# Fitting a nanobody to a patch of assembly factor 3

How can a binder cover exposed greasy side chains while accommodating the charges around them? This site on NADH dehydrogenase [ubiquinone] 1 alpha subcomplex assembly factor 3, from Dipodascaceae, poses that problem. Its loops and helices place phenylalanine, leucine and proline among arginines and an aspartate, which are costly to strip of water unless they find partners.

Target sequence: MYRLLRPRNFRVPVSAPFQTTRSIKSMKLRPTLPSRPKLSHEETDRLSTGNISDFDIYNELPMPANTVEVVLHNGFRLTSGVRVITDDPVNKPLALMLLGTEAFEIDLSEPGAVTGLDRGFVSISEKILGVLEVVHPKPELLVVGLGKKSRLLTPDTRKIITSLGIQIELSTTEIAANNYDILAVERPGQIGALLFPPNV

Starting nanobody: QVQLQESGGGLVQPGGSLRLSCAASGSTSSISINGWYRQAPGKQRELVAAITSDGQIVYADSVKGRFTISRDNAKNTVYLQMNSLKPEDTAVYYCTAFIEKTDRDYWGQGTQVTVSS

A model of the two together, with the target as the first chain:
Amino acid sequence: MYRLLRPRNFRVPVSAPFQTTRSIKSMKLRPTLPSRPKLSHEETDRLSTGNISDFDIYNELPMPANTVEVVLHNGFRLTSGVRVITDDPVNKPLALMLLGTEAFEIDLSEPGAVTGLDRGFVSISEKILGVLEVVHPKPELLVVGLGKKSRLLTPDTRKIITSLGIQIELSTTEIAANNYDILAVERPGQIGALLFPPNV
Amino acid sequence: QVQLQESGGGLVQPGGSLRLSCAASGSTSSISINGWYRQAPGKQRELVAAITSDGQIVYADSVKGRFTISRDNAKNTVYLQMNSLKPEDTAVYYCTAFIEKTDRDYWGQGTQVTVSS
């Protein structure tokens, strides 16, 4: 049902965002430094010093958010290097749940786990959403992406989430992943995401 | 069971306005989502707008800013205000009701909207 997604090895690939053409990320997150592209938690740290190159300690330690590096047609690639992919969303449906610094692949193949995708009014079972009842701390906001098309969550599905004190921000998957990446870096641990692949 | 009756369709000039109404009867307190779909000749039916029982609203991109969905719970009636109508809005418009607990859709018979000079 839920599968915790961990990097395949300890060495997190230093991701540059762009593993563009190379097979290995010659990252960087930073690559060298001086003036590098920016870090996400810099707003709080910039208040104190503003030494960009002198986020050395921060540049060597990845920040805790496990963000979505790329939204693929059939899934996701996370900044941890983990991939979540389905080429057959009808027979192998899955979703990505991001909570705290952890990522989970959710198997949606059980009957009734998710209904209403074709209708545009999506219902998600209590069993699938049950991790939100037990996670600590609970996110304050769950960013939800329901595929490439605009879709709603049904009122009962929304109630399952909001009754836990969790607010919902709903959009298409690409917009949701981008919003999550921005928000989770600013407020680690306070923002979660539930993302369906674009091809659902 | 829910029964739905649309009204308010007709012929209108480009740039004009129409207001569609959808009166619901039966088990109306069980309705989770009211919606409007449309189908032009030779095309697939598409969602135009929907409103949930807890107040969320969605619009198709092609109608955002021109159409407004609303609901009057005392009258069990859902409205679609259509402004700045274009010829490509010509279609049969269907109102719908979805009851989540039974996973059932209900549809009206449809009302024709024609936008033409």

All structures and outcomes here are computed from models of the interface, and none is measured. Numbering runs sequentially along each chain, with no antibody scheme. Each mutant carries one nanobody change and is compared with the parent sequence, the best design up to that point.

## The binding loops around the target's F121, P155 and D156

What does S32H do in CDR1, where serine rests against the target's helical P155?

Result: The modelled interface deteriorates, although histidine keeps the proline contact and adds a hydrogen bond to the target's D156. The ring's bulk may cost more than that bond returns.

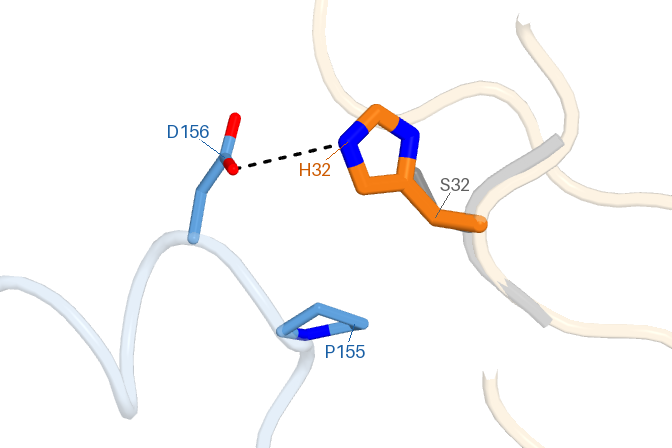
S32H beside the target's P155 and D156, with the old side chain gray, the new one orange and target residues blue. Throughout, dashed lines are the polar contacts of just the one model drawn; the text follows the consensus of the predictions, so the two can differ.

How does A50R fare in CDR2, where alanine lies against the target's F121?

Result: The modelled interface deteriorates sharply, and no reliable binding arrangement emerges. A long, charged side chain probably cannot fit where a methyl group meets the aromatic ring.

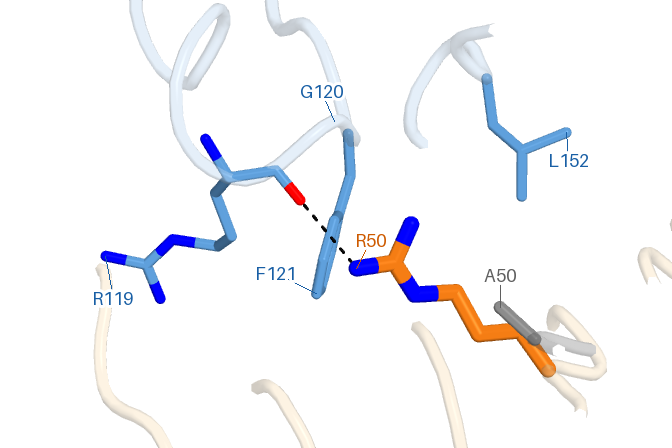
A50R with the target's R119, G120, F121 and L152.

What about E100S in CDR3? Glutamate hydrogen-bonds to the target's S123, T154 and D156 backbone and presses against T154 and D156, close to the aspartate's like charge.

Result: The modelled interface deteriorates. Serine touches T154 and hydrogen-bonds to D156, but the other hydrogen bonds disappear, as does the salt bridge from the nanobody's K101 to D156. Glutamate's reach seems worth the repulsion.

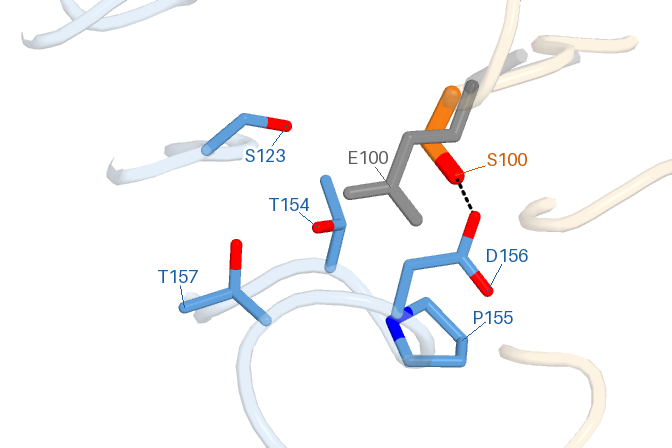
E100S with the target's S123, T154, P155, D156 and T157.

What happens when S32E replaces the serine touching the target's P155 with an acid?

Result: A steep deterioration leaves the modelled interface without a dependable structure. Glutamate is larger than serine and would bring negative charge near the target's D156, and either could be responsible.

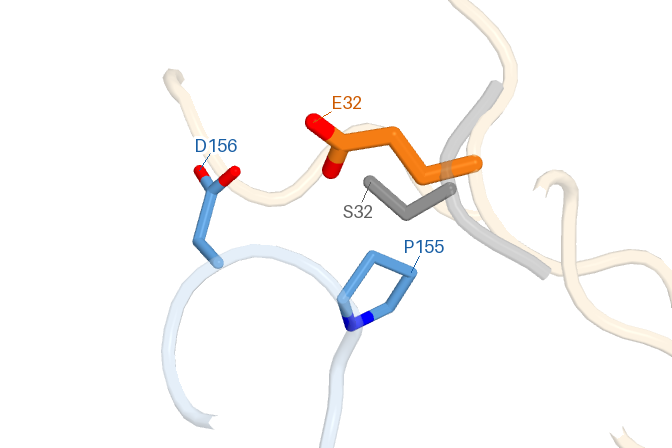
S32E near the target's P155 and D156.

How does E100L behave, putting hydrocarbon in place of the glutamate bonded to the target's S123, T154 and D156 backbone?

Result: The modelled interface deteriorates greatly, with no convincing placement of the nanobody. Leucine's side chain cannot hydrogen-bond, which may explain why it does even worse than serine on this polar surface.

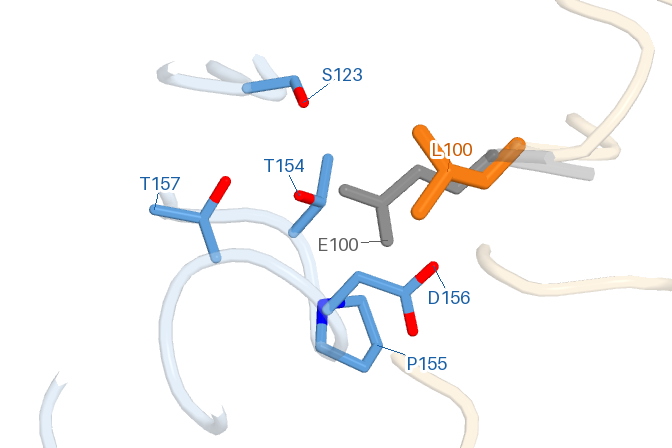
E100L with the target's S123, T154, P155, D156 and T157.

What follows from I33L in CDR1, where isoleucine spans the target's F121 and P155?

Result: The modelled interface deteriorates. Leucine keeps F121 but lets go of P155, and neighbouring contacts rearrange: the nanobody's S32 moves from P155 to F121, while its A50 loses F121. Since the two side chains are isomers, shape is the likely cause.

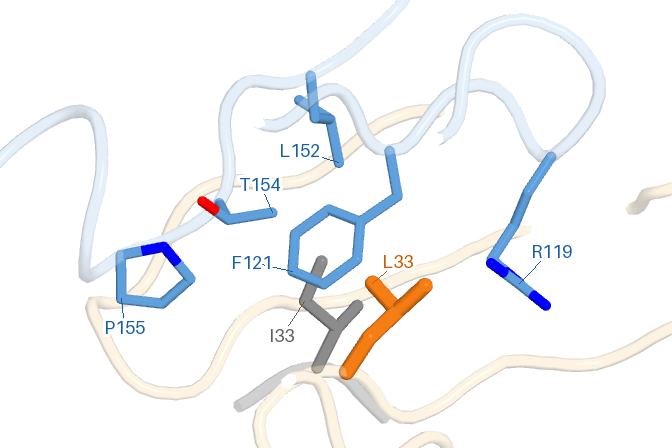
I33L with the target's R119, F121, L152, T154 and P155.

## CDR3 facing the target's R119

What is the effect of D105K, which reverses the charge of an aspartate salt-bridged to the target's R119?

Result: The modelled interface holds about steady, and the parent sequence is kept. Lysine only grazes R119, while the nanobody's F98 gains contact with the target's F121. The bridge appears dispensable, perhaps because the nanobody's D103 also pairs with that arginine.

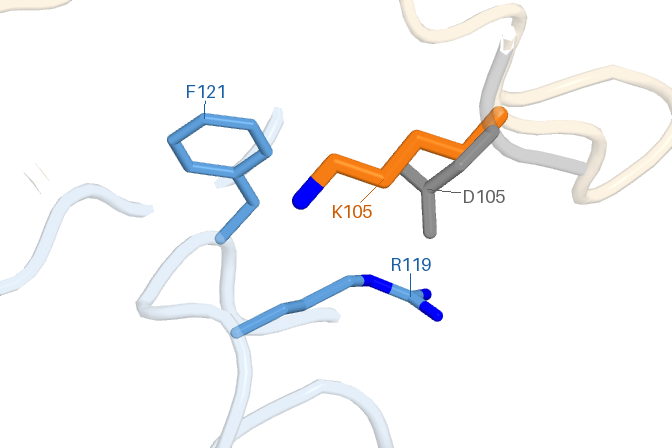
D105K near the target's R119 and F121.

How does F98V turn out, given that phenylalanine lies against the target's R119?

Result: With valine, the modelled interface deteriorates. The shorter side chain touches the target's F121 instead of R119. A broad aromatic face suits arginine, and valine probably cannot stand in for it.

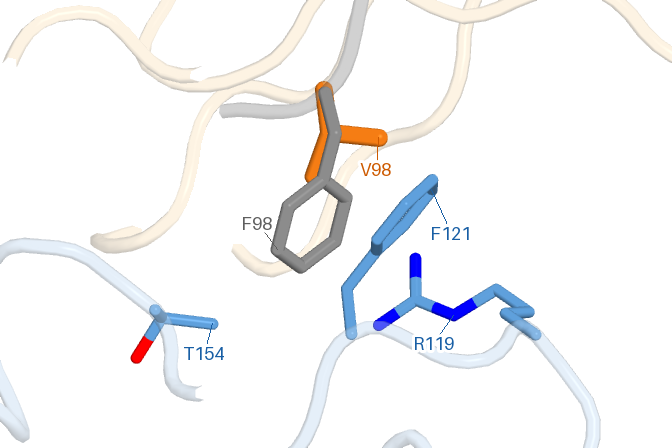
F98V with the target's R119, F121 and T154.

And F98M, which replaces that same ring on the target's R119 with a flexible chain?

Result: Again the modelled interface deteriorates. Methionine also settles on F121, and salt bridges vanish from the nanobody's K101 to the target's D156 and from its D103 to R119. The ring may help position CDR3 in a way that greasiness alone does not.

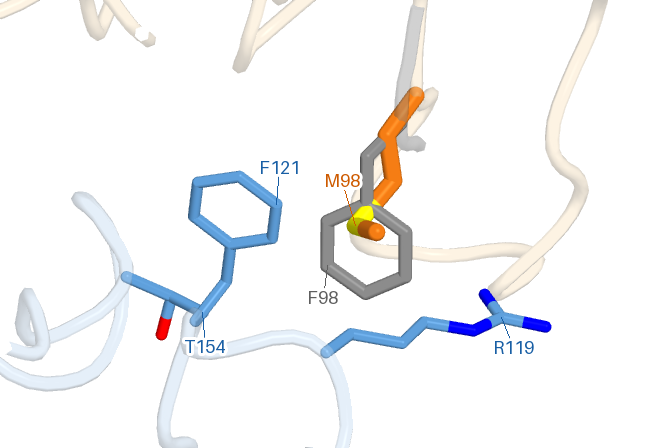
F98M with the target's R119, F121 and T154.

## CDR1 and CDR2 beside the target's P155

What does S32L bring to the spot where serine meets the target's P155?

Result: The modelled interface deteriorates severely, and the complex has no trustworthy arrangement. All three larger replacements fall short of serine, suggesting limited room. Histidine's bond to the target's D156 may be what softens its penalty.

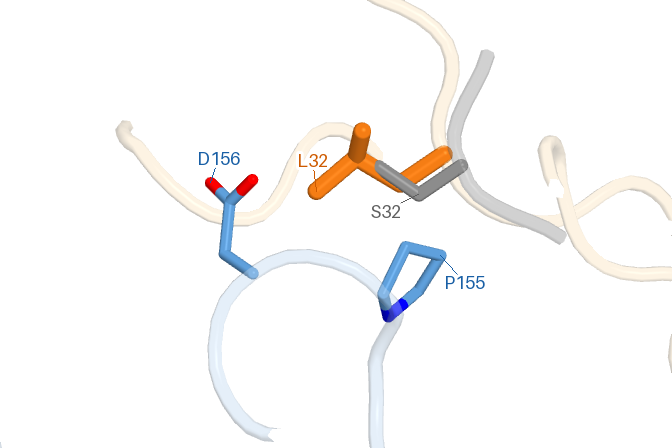
S32L beside the target's P155 and D156.

What about T52I in CDR2, where threonine also touches the target's P155?

Result: Here too the modelled interface deteriorates heavily, and the nanobody's position is uncertain. Isoleucine adds bulk and removes a hydroxyl, and this mutant cannot separate those effects.

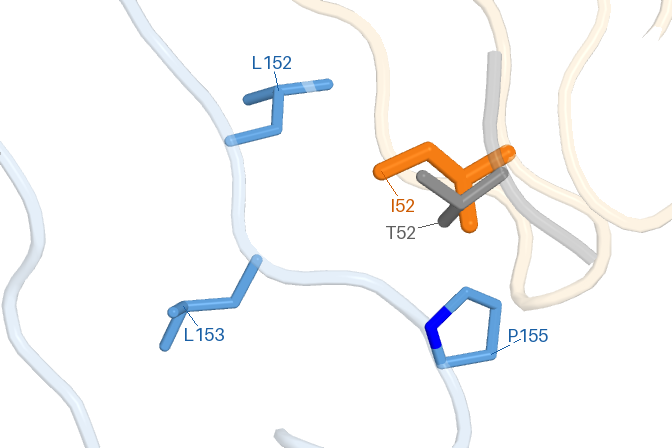
T52I with the target's L152, L153 and P155.

How does T52S fare, removing a methyl group from that threonine against the target's P155?

Result: The modelled interface improves, and T52S enters the parent sequence. The nanobody shifts, with serine touching both F121 and P155 on the target. Its I33 reaches R119, its Q56 meets F121, and its framework Y37 hydrogen-bonds to the target's D118 backbone. Losses include the salt bridge from its D54 to the target's R158. A smaller side chain that retains the hydroxyl may let the surfaces settle more comfortably.

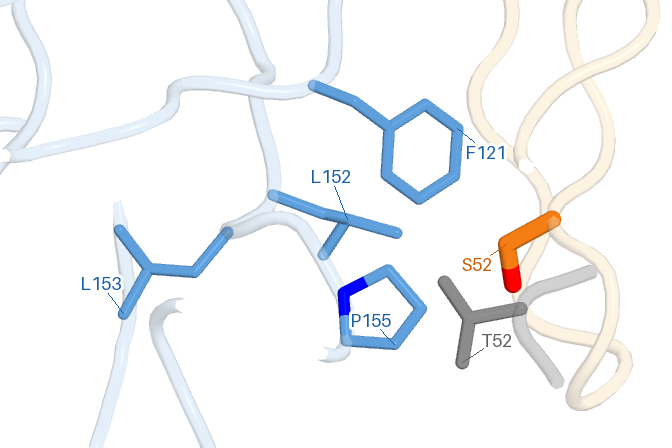
T52S with the target's F121, L152, L153 and P155.

What does I33W do in this parent, where isoleucine contacts the target's R119 and F121?

Result: The modelled interface deteriorates. Tryptophan spreads over the target's F121, L152, P155 and R158 and hydrogen-bonds to the L153 backbone. However, the nanobody shifts, its A50 and S52 leave F121, and Y37 loses its bond to D118. As with leucine, a different shape here seems to unsettle the neighbours.

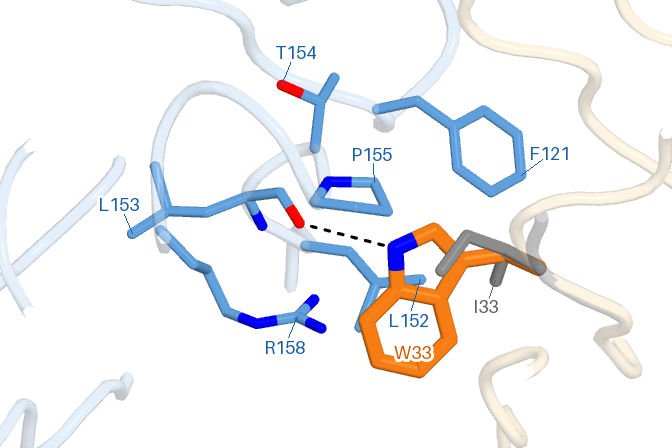
I33W with the target's F121, L152, L153, T154, P155 and R158, the old binder laid onto the new pose.

What comes of S52V, at the serine now touching the target's F121 and P155?

Result: The modelled interface deteriorates markedly. Valine touches only P155, and the nanobody's D54 loses contact with that proline. Valine is about the size of threonine, so the series suggests that the hydroxyl matters as well as small size, although no hydrogen bond from it to the target is seen.

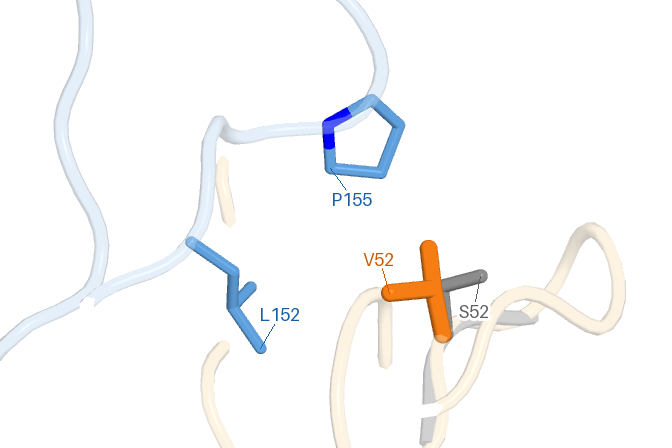
S52V with the target's L152 and P155, the old binder laid onto the new pose.

## CDR3 at the edge of the target's R119 and F121

What happens with D105L, which exchanges the aspartate paired with the target's R119 for an uncharged side chain?

Result: The modelled interface improves greatly, and D105L is carried forward. Leucine merely brushes the target's F121. Elsewhere, the nanobody's I33 trades R119 for L152 and T154, its S32 regains P155, its S52 leaves F121, and Y37 releases the D118 backbone.

Leucine's own contact does not explain so large a gain. An uncharged residue may be easier to seat at this edge, whereas lysine only swaps one charge for another, though that mutant comes from an earlier parent.

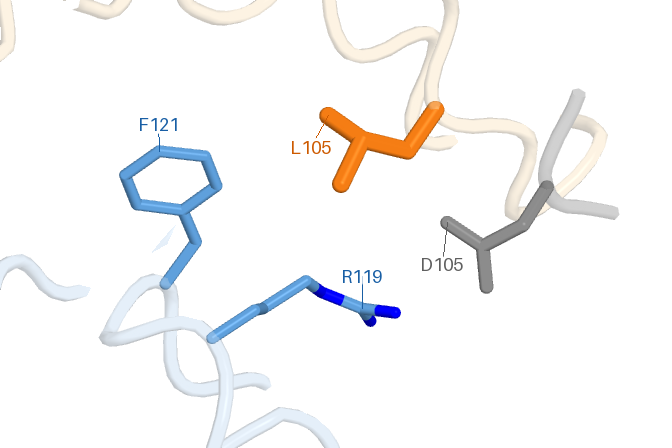
D105L near the target's R119 and F121.

## The whole interface

The best design combines T52S/D105L. Its modelled interface is confidently predicted and much improved over the start.

Final nanobody: QVQLQESGGGLVQPGGSLRLSCAASGSTSSISINGWYRQAPGKQRELVAAISSDGQIVYADSVKGRFTISRDNAKNTVYLQMNSLKPEDTAVYYCTAFIEKTDRLYWGQGTQVTVSS

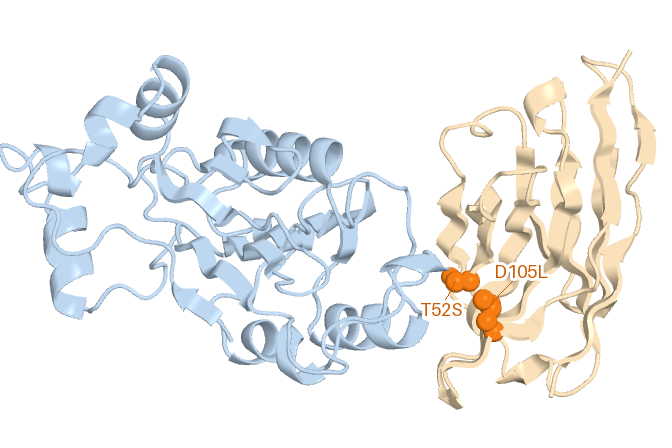
The final complex, with the target pale blue, the binder pale orange and the side chains changed by T52S/D105L as orange spheres.

What does this target want from a binder? The predictions favor a closely fitted nonpolar centre. The nanobody's I33 spans the target's F121, L152, T154 and P155, while A50, F98 and the framework's Y37 and L47 also meet F121. Position 33 does best as isoleucine, 50 as a small residue, and 98 as an aromatic ring that also covers R119. Beside the target's P155, serine is preferred at both 32 and 52.

Around that centre, the predictions favor a long polar side chain at 100, where glutamate bonds to the target's T154 and D156 backbone, and leucine over aspartate at 105. The final model also pairs the nanobody's D54, K101 and D103 with the target's R158, D156 and R119, respectively, although no mutant changes those nanobody residues.

The changes predicted to be most harmful are arginine at 50, glutamate or leucine at 32, hydrocarbon branches at 52, and leucine at 100. Even an added hydrogen bond can accompany a poorer modelled interface, so each change needs judging together with its effect on the neighbours.